The target is E3 SUMO-protein ligase NSE2 from Ancylostomatidae.

Target sequence: MAVVGVVRSHKDPLGGGLIKDPVKSKHCGHVYDRATLQQYISDNRARHNACYQCPYSLCPSKKNMDMKDMVDCPEFLLS

Starting antibody Fv, numbered sequentially along each chain: VH: EVQLVESGGGLVKPGGSLKLSCTASGFIFSDFDMSWVRQTPEKRLEWVAFINSDGSYTYYPDTVKGRFTISRDNAENTLYLQMSSLKSEDTAIYYCARNEGPAIDYWGLGTTLTVSS VL: DIQMTQSPSSLSASLGGRVTITCKASQDIFKLLAWYQHKPGKGPRLLIHYASRLEPGIPSRFSGSGSGRDYSFSISNLEPEDVATYYCLQTRGSGSFGAGTKLELK

This is the structural model for those sequences.
Amino acid sequence: MAVVGVVRSHKDPLGGGLIKDPVKSKHCGHVYDRATLQQYISDNRARHNACYQCPYSLCPSKKNMDMKDMVDCPEFLLS
Amino acid sequence: EVQLVESGGGLVKPGGSLKLSCTASGFIFSDFDMSWVRQTPEKRLEWVAFINSDGSYTYYPDTVKGRFTISRDNAENTLYLQMSSLKSEDTAIYYCARNEGPAIDYWGLGTTLTVSS
Amino acid sequence: DIQMTQSPSSLSASLGGRVTITCKASQDIFKLLAWYQHKPGKGPRLLIHYASRLEPGIPSRFSGSGSGRDYSFSISNLEPEDVATYYCLQTRGSGSFGAGTKLELK
Repeated sequence: MAVVGVVRSHKDPLGGGLIKDPVKSKHCGHVYDRATLQQYISDNRARHNACYQCPYSLCPSKKNMDMKDMVDCPEFLLS
Repeated sequence: EVQLVESGGGLVKPGGSLKLSCTASGFIFSDFDMSWVRQTPEKRLEWVAFINSDGSYTYYPDTVKGRFTISRDNAENTLYLQMSSLKSEDTAIYYCARNEGPAIDYWGLGTTLTVSS
Repeated sequence: DIQMTQSPSSLSASLGGRVTITCKASQDIFKLLAWYQHKPGKGPRLLIHYASRLEPGIPSRFSGSGSGRDYSFSISNLEPEDVATYYCLQTRGSGSFGAGTKLELK
């Protein structure tokens, strides 16, 4: 349950809903849902795509996404 | 409700300078990346400046790089665009824009810059 | 850079009808595409992100679909307030907008 005036809805850039299990990139600081990020990375690797960088608009990070570059970000849900 | 209110547009001669401001309310400004997007007289939309939430990274397309500077004051909930060496092709409506994930989710009403001799 | 080719540039349709607008990217954008409605004197309004996800408060008569390079946006049961210009935005790379589609009612 969101607390009125404290929690803002944050869209999952790779899915159709809100971020439920937040992880944060060490490289750009953007936050993703763990499950959809894992799927994005897995799908791109399976298709041998050369580029699967951060999906946030105009993100400066050009490195392909890797789960090893993520840290847990549970505090995202508290804000 | 999210509100973005631009100001500072006007008529400027070529070579001149102008600073646009955007006051944000209804959300925690320091949590969001922000942008300036302009609409040309031909109704084309062009992304002209980007700044991340803490101001540590900015981006500009080549058309304005070196002439435009985006900045933010998170304590005052204000976004800025300093424009210099203005050209006639910079004539446009300039929108303050909030970035959320893969999109811009809120735009202001815009402020008009006209560059004319 | 990724170019977006939006078509048609304008169209006219009857109240209650259906229209479809397309955007084609010069390369795969992996559904990182948004649709905007723009009316004179107002800022653009986000309707759809991630190719098909409706924003909160947007009526279900708006829809989007597509993958790869090819994306479509449709409005069903057209209403007078739908008169506007519509733009797509790709956000895979540095971001680029389609040229816009002006919708008018007959």

All structures and binding outcomes here were predicted by computer, not measured.

## Variant 1

VH Gly101, whose backbone hydrogen-bonded to that of target Ser57, was changed to Pro. VH Ala103 to Gly and VL Thr91 to Gly removed side chains that respectively grazed and pressed against the same serine. Predicted binding was reduced, and no reliable pose emerged. Proline lacks a backbone NH and glycine loosens loops, so any of the three could have contributed.

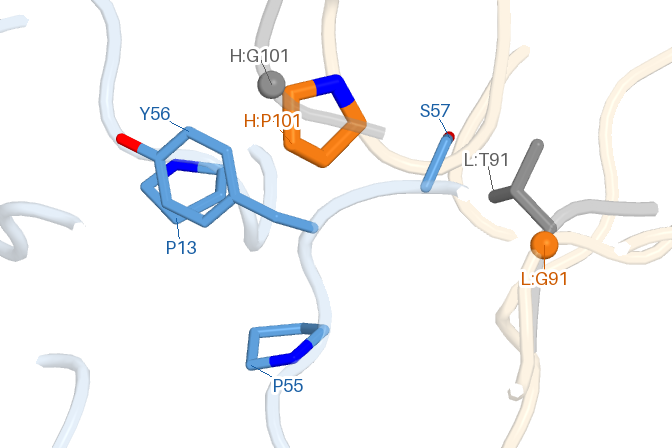
VH Gly101 to Pro and VL Thr91 to Gly near target Ser57, with old side chains gray, new ones orange and target residues blue. The close-ups each come from a single predicted structure, whose polar contacts are dashed; the description keeps to bonds found in a majority of the models.

## Variant 2

VH Gly101, the backbone partner of target Ser57, became Gln, while VL Gly95, which brushed target Leu58, became Val. Predicted binding was essentially unchanged, so the starting sequence remained the working design. The glutamine hydrogen-bonded to target Ser57 and met Pro13 and Tyr56, and the valine rested against Leu58. Losing the backbone pairing and the VH Trp47 contact with Ser57 may have offset these gains.

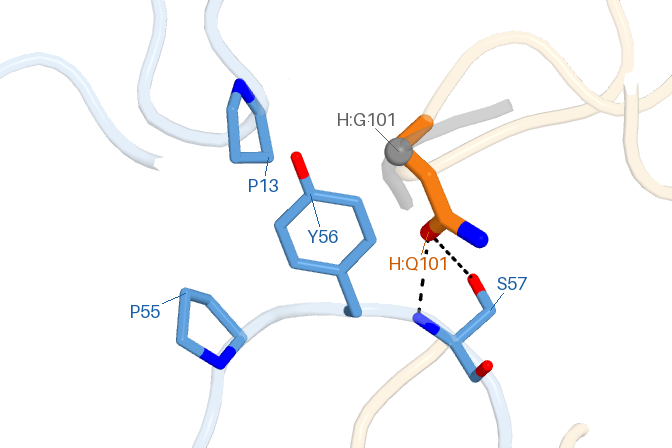
VH Gly101 to Gln beside target Pro13, Tyr56 and Ser57.

## Variant 3

VL Leu32 to Gly came with VL Tyr50 to Phe. The leucine had covered target Pro55, while the tyrosine lay against target Leu14 and Gly15 and hydrogen-bonded to the Leu14 backbone. Predicted affinity decreased sharply. The complex could not be modelled confidently, perhaps because both nonpolar packing and a bonding hydroxyl were gone.

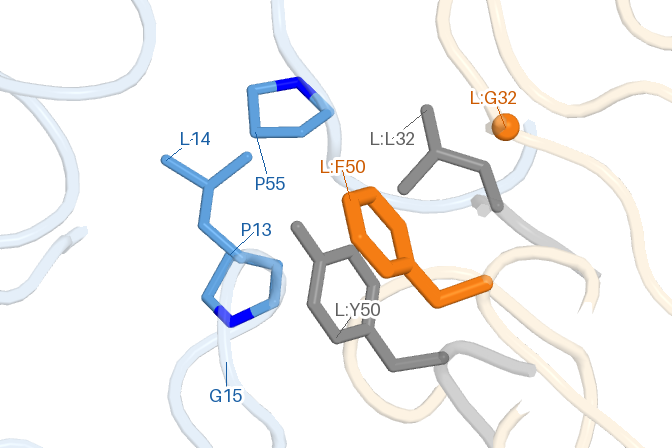
VL Leu32 to Gly and VL Tyr50 to Phe near target Leu14, Gly15 and Pro55.

## Variant 4

VH Phe50, which sat against target Leu58, was changed to Asp. This variant was a poorer predicted binder, with no dependable pose. A charged carboxylate was probably ill suited to covering a leucine.

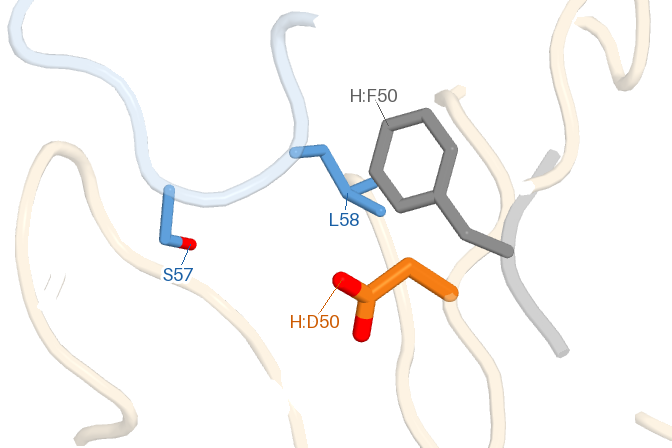
VH Phe50 to Asp near target Ser57 and Leu58.

## Variant 5

VH Tyr59 to Phe and VL Gly93 to Trp altered a firm and a faint contact, respectively, with target Leu58. The pair was predicted to be harmless but was not kept. The tryptophan reached target Cys51 and Gln53, while the phenylalanine made no lasting contact and VH Trp47 left target Ser57, suggesting an even trade.

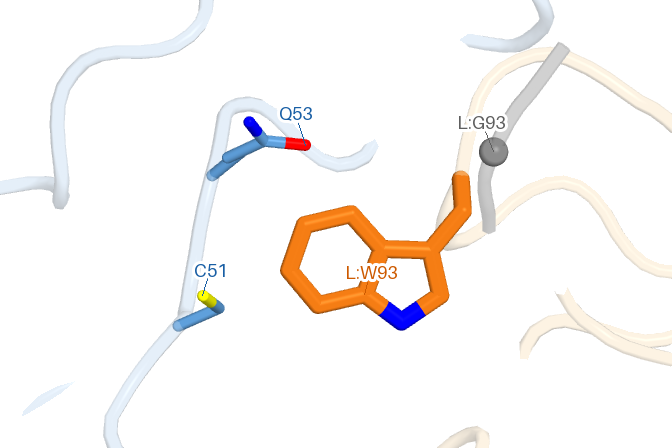
VL Gly93 to Trp beside target Cys51 and Gln53.

## Variant 6

VH Pro102, which touched target Pro13 and hydrogen-bonded through its backbone to Ser57, became Met. Predicted affinity stayed about level, and the proline was retained. The pose shifted: methionine met target Leu14 and Pro55, and VL Arg92 bonded to target Gln53. In apparent exchange, VL Leu32 left Pro55 and VL Tyr50 lost its hydrogen bond.

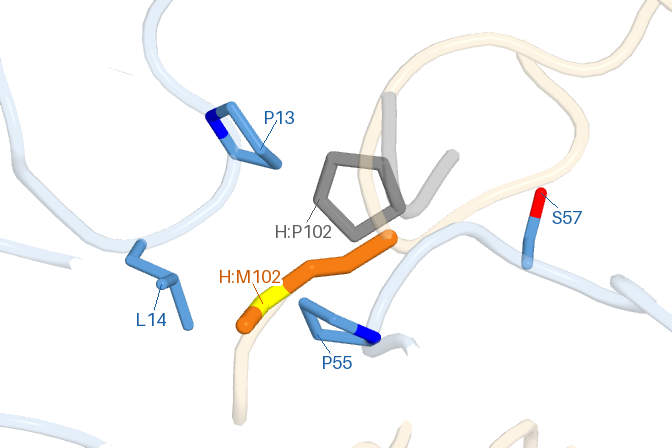
VH Pro102 to Met among target Pro13, Leu14, Pro55 and Ser57.

## Variant 7

Three VL changes came together: His49 to Tyr, Arg53 to Ser and Arg92 to Val. The old residues had, in order, touched target Lys11, touched Gly16 and hydrogen-bonded to the Cys51 backbone. Predicted binding was much the same, and none was adopted. Tyrosine kept the Lys11 contact, but the serine and valine contributed little contact. Gains elsewhere, including a bond from VH Asn99 to the target Ser57 backbone, may have compensated.

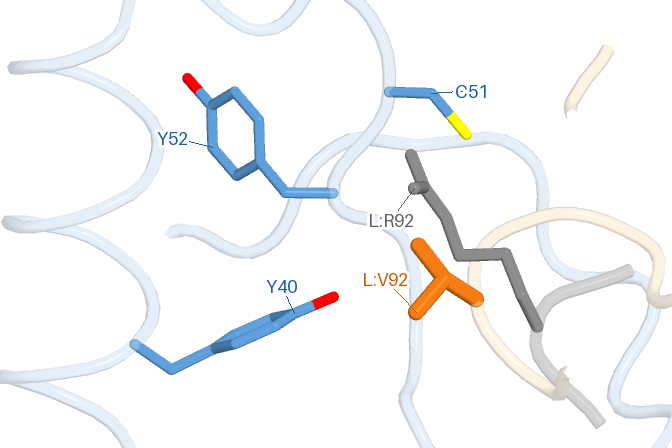
VL Arg92 to Val near target Tyr40, Cys51 and Tyr52.

## Variant 8

VH Phe27 to Leu, VH Gly101 to Tyr and VL Tyr50 to Phe replaced residues that respectively grazed target Arg8, paired with the Ser57 backbone and bonded to the Leu14 backbone. The variant was predicted to bind far more weakly. No trustworthy pose was available, but crowding at VH position 101 and the missing VL hydroxyl were both plausible causes.

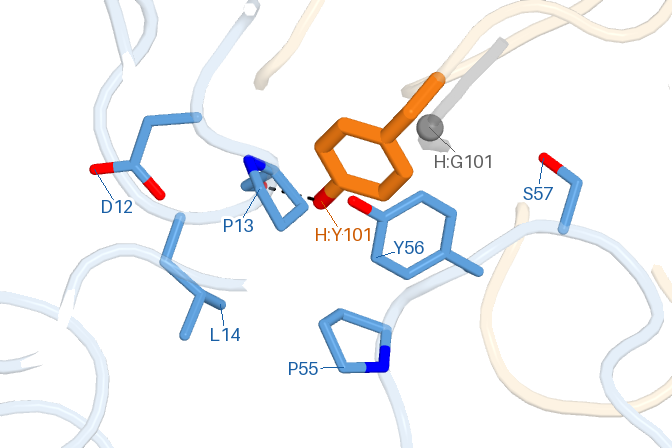
VH Gly101 to Tyr near target Pro13, Tyr56 and Ser57.

## Variant 9

VL Arg92, bonded to the target Cys51 backbone, became Asn, and VL Gly93, at the edge of target Leu58, became Asp. Together they were predicted to be harmful. The pose was uncertain, so contacts could not explain why, though the loop had become more negative.

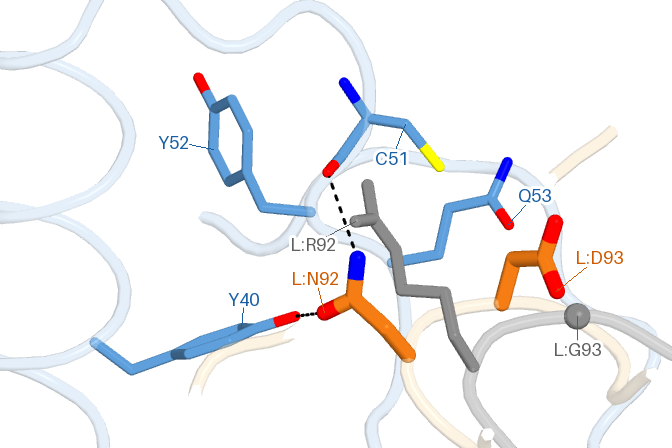
VL Arg92 to Asn and VL Gly93 to Asp near target Cys51 and Gln53.

## Variant 10

VH Phe27 to Ile and VH Ala103 to Ser altered glancing contacts with target Arg8 and Ser57, respectively, while VL Phe30 to Gln replaced a ring lying against target Asn49. Predicted affinity increased greatly, and this became the working design.

In a shifted pose, the glutamine met target Asn44 and hydrogen-bonded to the Cys51 backbone. VL Asp28 bonded to target Asn49 and VL Lys31 formed a salt bridge with target Asp43, although VL Tyr50 lost its hydrogen bond. The new VH residues made little or no contact. A polar side chain probably suited this polar patch, but none of the changes was tested alone.

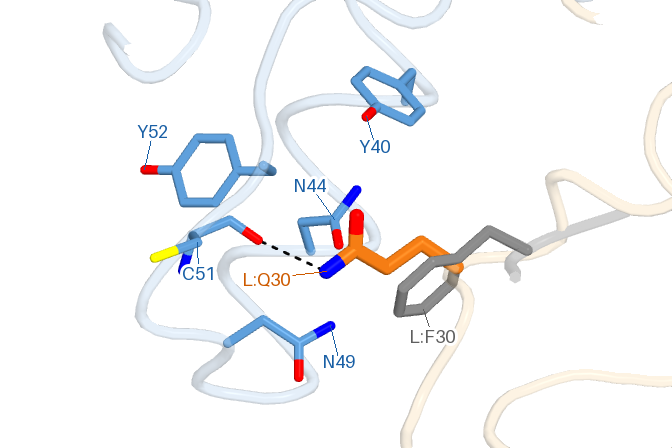
VL Phe30 to Gln among target Asn44, Asn49 and Cys51.

## Variant 11

VL Leu32, still against target Pro55, was changed to Phe. The result was a much poorer predicted binder. The ring kept Pro55 and reached target Tyr40, but the VL Lys31 salt bridge and a bond from VL His49 to the target Asp12 backbone disappeared. The added bulk may have pushed these partners apart.

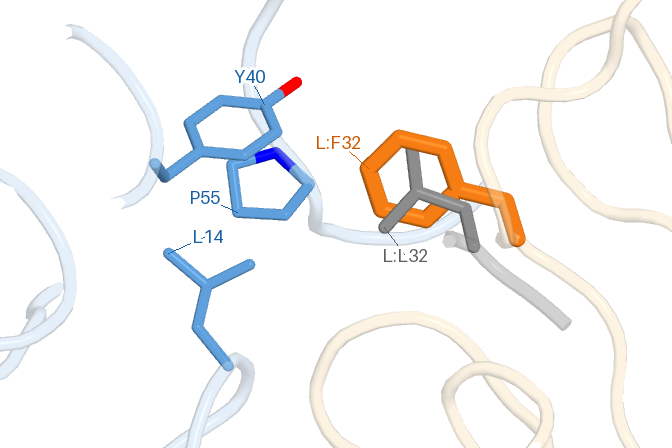
VL Leu32 to Phe beside target Leu14, Tyr40 and Pro55.

## Variant 12

VH Phe50 to Ser shortened a side chain covering target Leu58. Predicted binding was greatly reduced. Serine still touched the leucine, but distant links were lost, including the salt bridge from VH Asp105 to target Lys11. Taken with the earlier aspartate, this suggested that Leu58 needed a large nonpolar partner.

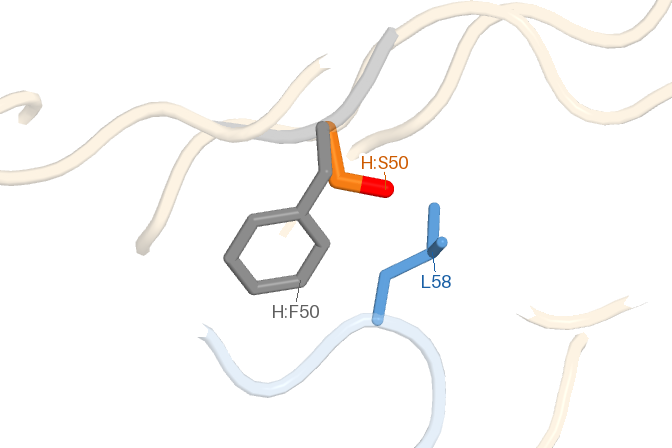
VH Phe50 to Ser beside target Leu58, with the old binder laid onto the new pose.

## Variant 13

VH Pro102, resting on target Pro13, became Thr. This variant was predicted to bind more tightly and became the working design. Threonine touched both target Pro13 and Pro55, while VH Gly101 lost a bond to target Ser57 but kept their backbone pairing. Unlike methionine in the earlier background, a compact branched residue apparently fitted against both prolines.

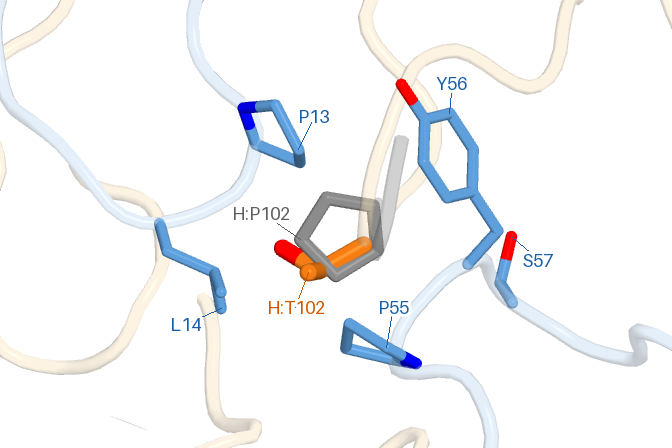
VH Pro102 to Thr near target Pro13 and Pro55.

## Variant 14

VH Gly101 to Phe, VH Thr102 to Leu and VL Gln30 to Phe were combined. The old residues had engaged, respectively, the target's Ser57 backbone, its Pro13 and Pro55, and its Asn44 and Cys51. Predicted affinity decreased steeply, leaving no credible pose. Crowding in the VH loop, loss of the glutamine's hydrogen bonding, or both could have been responsible.

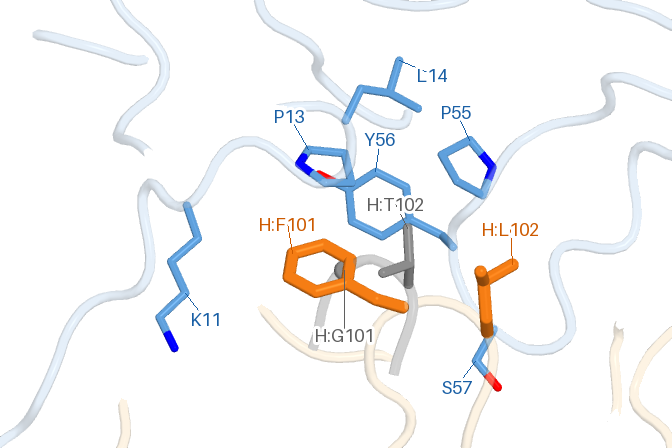
VH Gly101 to Phe and VH Thr102 to Leu near target Pro13, Pro55 and Ser57.

## Variant 15

VH Phe32, by now only skimming target Ser9, and VL Ile29, which had no stable target contact, were each changed to Val. Predicted binding was improved, and both entered the working design. Neither valine held onto the target, though VH Ile28 gained contact with target Val7. The contacts explained little, but the loops may have settled differently.

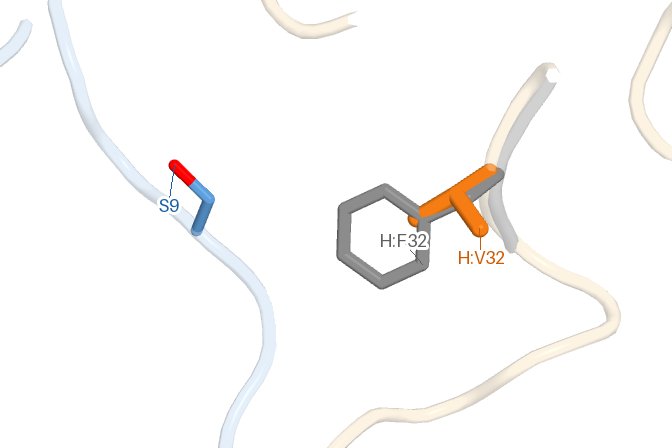
VH Phe32 to Val near target Ser9.

## Variant 16

VH Asp31, salt-bridged to target Arg8, became Tyr, and VH Gly101, paired with the target Ser57 backbone, became Asn. The combination was predicted to be very harmful. Tyrosine lay against Arg8 without matching its charge. Asparagine kept the backbone pairing and touched target Pro13, while VL His49 lost its bond to target Asp12. The missing salt bridge was a likely cause, though its effect was not isolated.

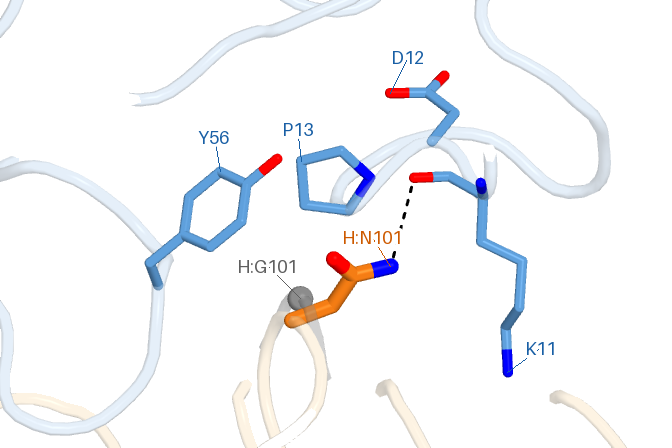
VH Gly101 to Asn near target Lys11, Asp12 and Pro13.

## The resulting design

Variant 15 was the best overall, and a far better predicted binder than the start. It carried Phe27 to Ile, Phe32 to Val, Pro102 to Thr and Ala103 to Ser in VH, with Ile29 to Val and Phe30 to Gln in VL.

Final sequence: VH: EVQLVESGGGLVKPGGSLKLSCTASGIIFSDVDMSWVRQTPEKRLEWVAFINSDGSYTYYPDTVKGRFTISRDNAENTLYLQMSSLKSEDTAIYYCARNEGTSIDYWGLGTTLTVSS VL: DIQMTQSPSSLSASLGGRVTITCKASQDVQKLLAWYQHKPGKGPRLLIHYASRLEPGIPSRFSGSGSGRDYSFSISNLEPEDVATYYCLQTRGSGSFGAGTKLELK

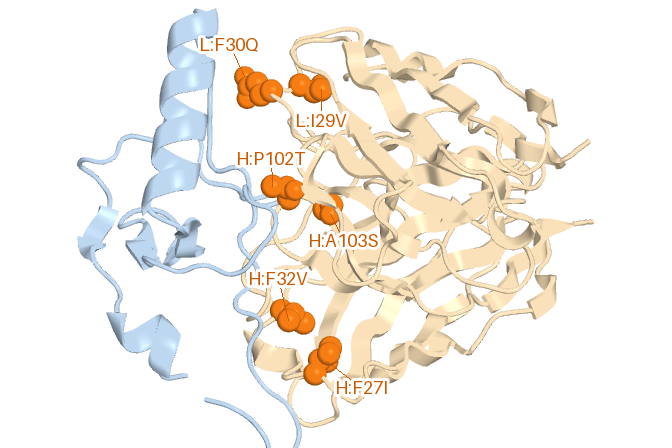
The final complex, with the target pale blue, the binder pale orange and changed side chains as orange spheres.

## What the predictions favored

Around target Pro13 and Pro55 through Leu58, the predictions favored a close fit: VH Gly101 for backbone pairing with Ser57, compact VH Thr102 against the prolines, medium-sized VL Leu32 on Pro55, and large, nonpolar VH Phe50 on Leu58.

Further out, the preferred model relied on polar partners. VL Gln30 bonded to target Asn44 and Cys51, and acidic residues met the target's positive charges: VH Asp31 at Arg8, VH Asp105 and VL Glu55 at Lys11, and VL Asp28 at Arg47.

The clearest things to avoid were small polar residues at VH position 50 and phenylalanine at VL position 32. Aromatics or proline at VH position 101, and removal of the VL Tyr50 hydroxyl or VH Asp31 charge, were also disfavored, though tested only alongside other changes. Added contacts alone did not ensure higher predicted affinity.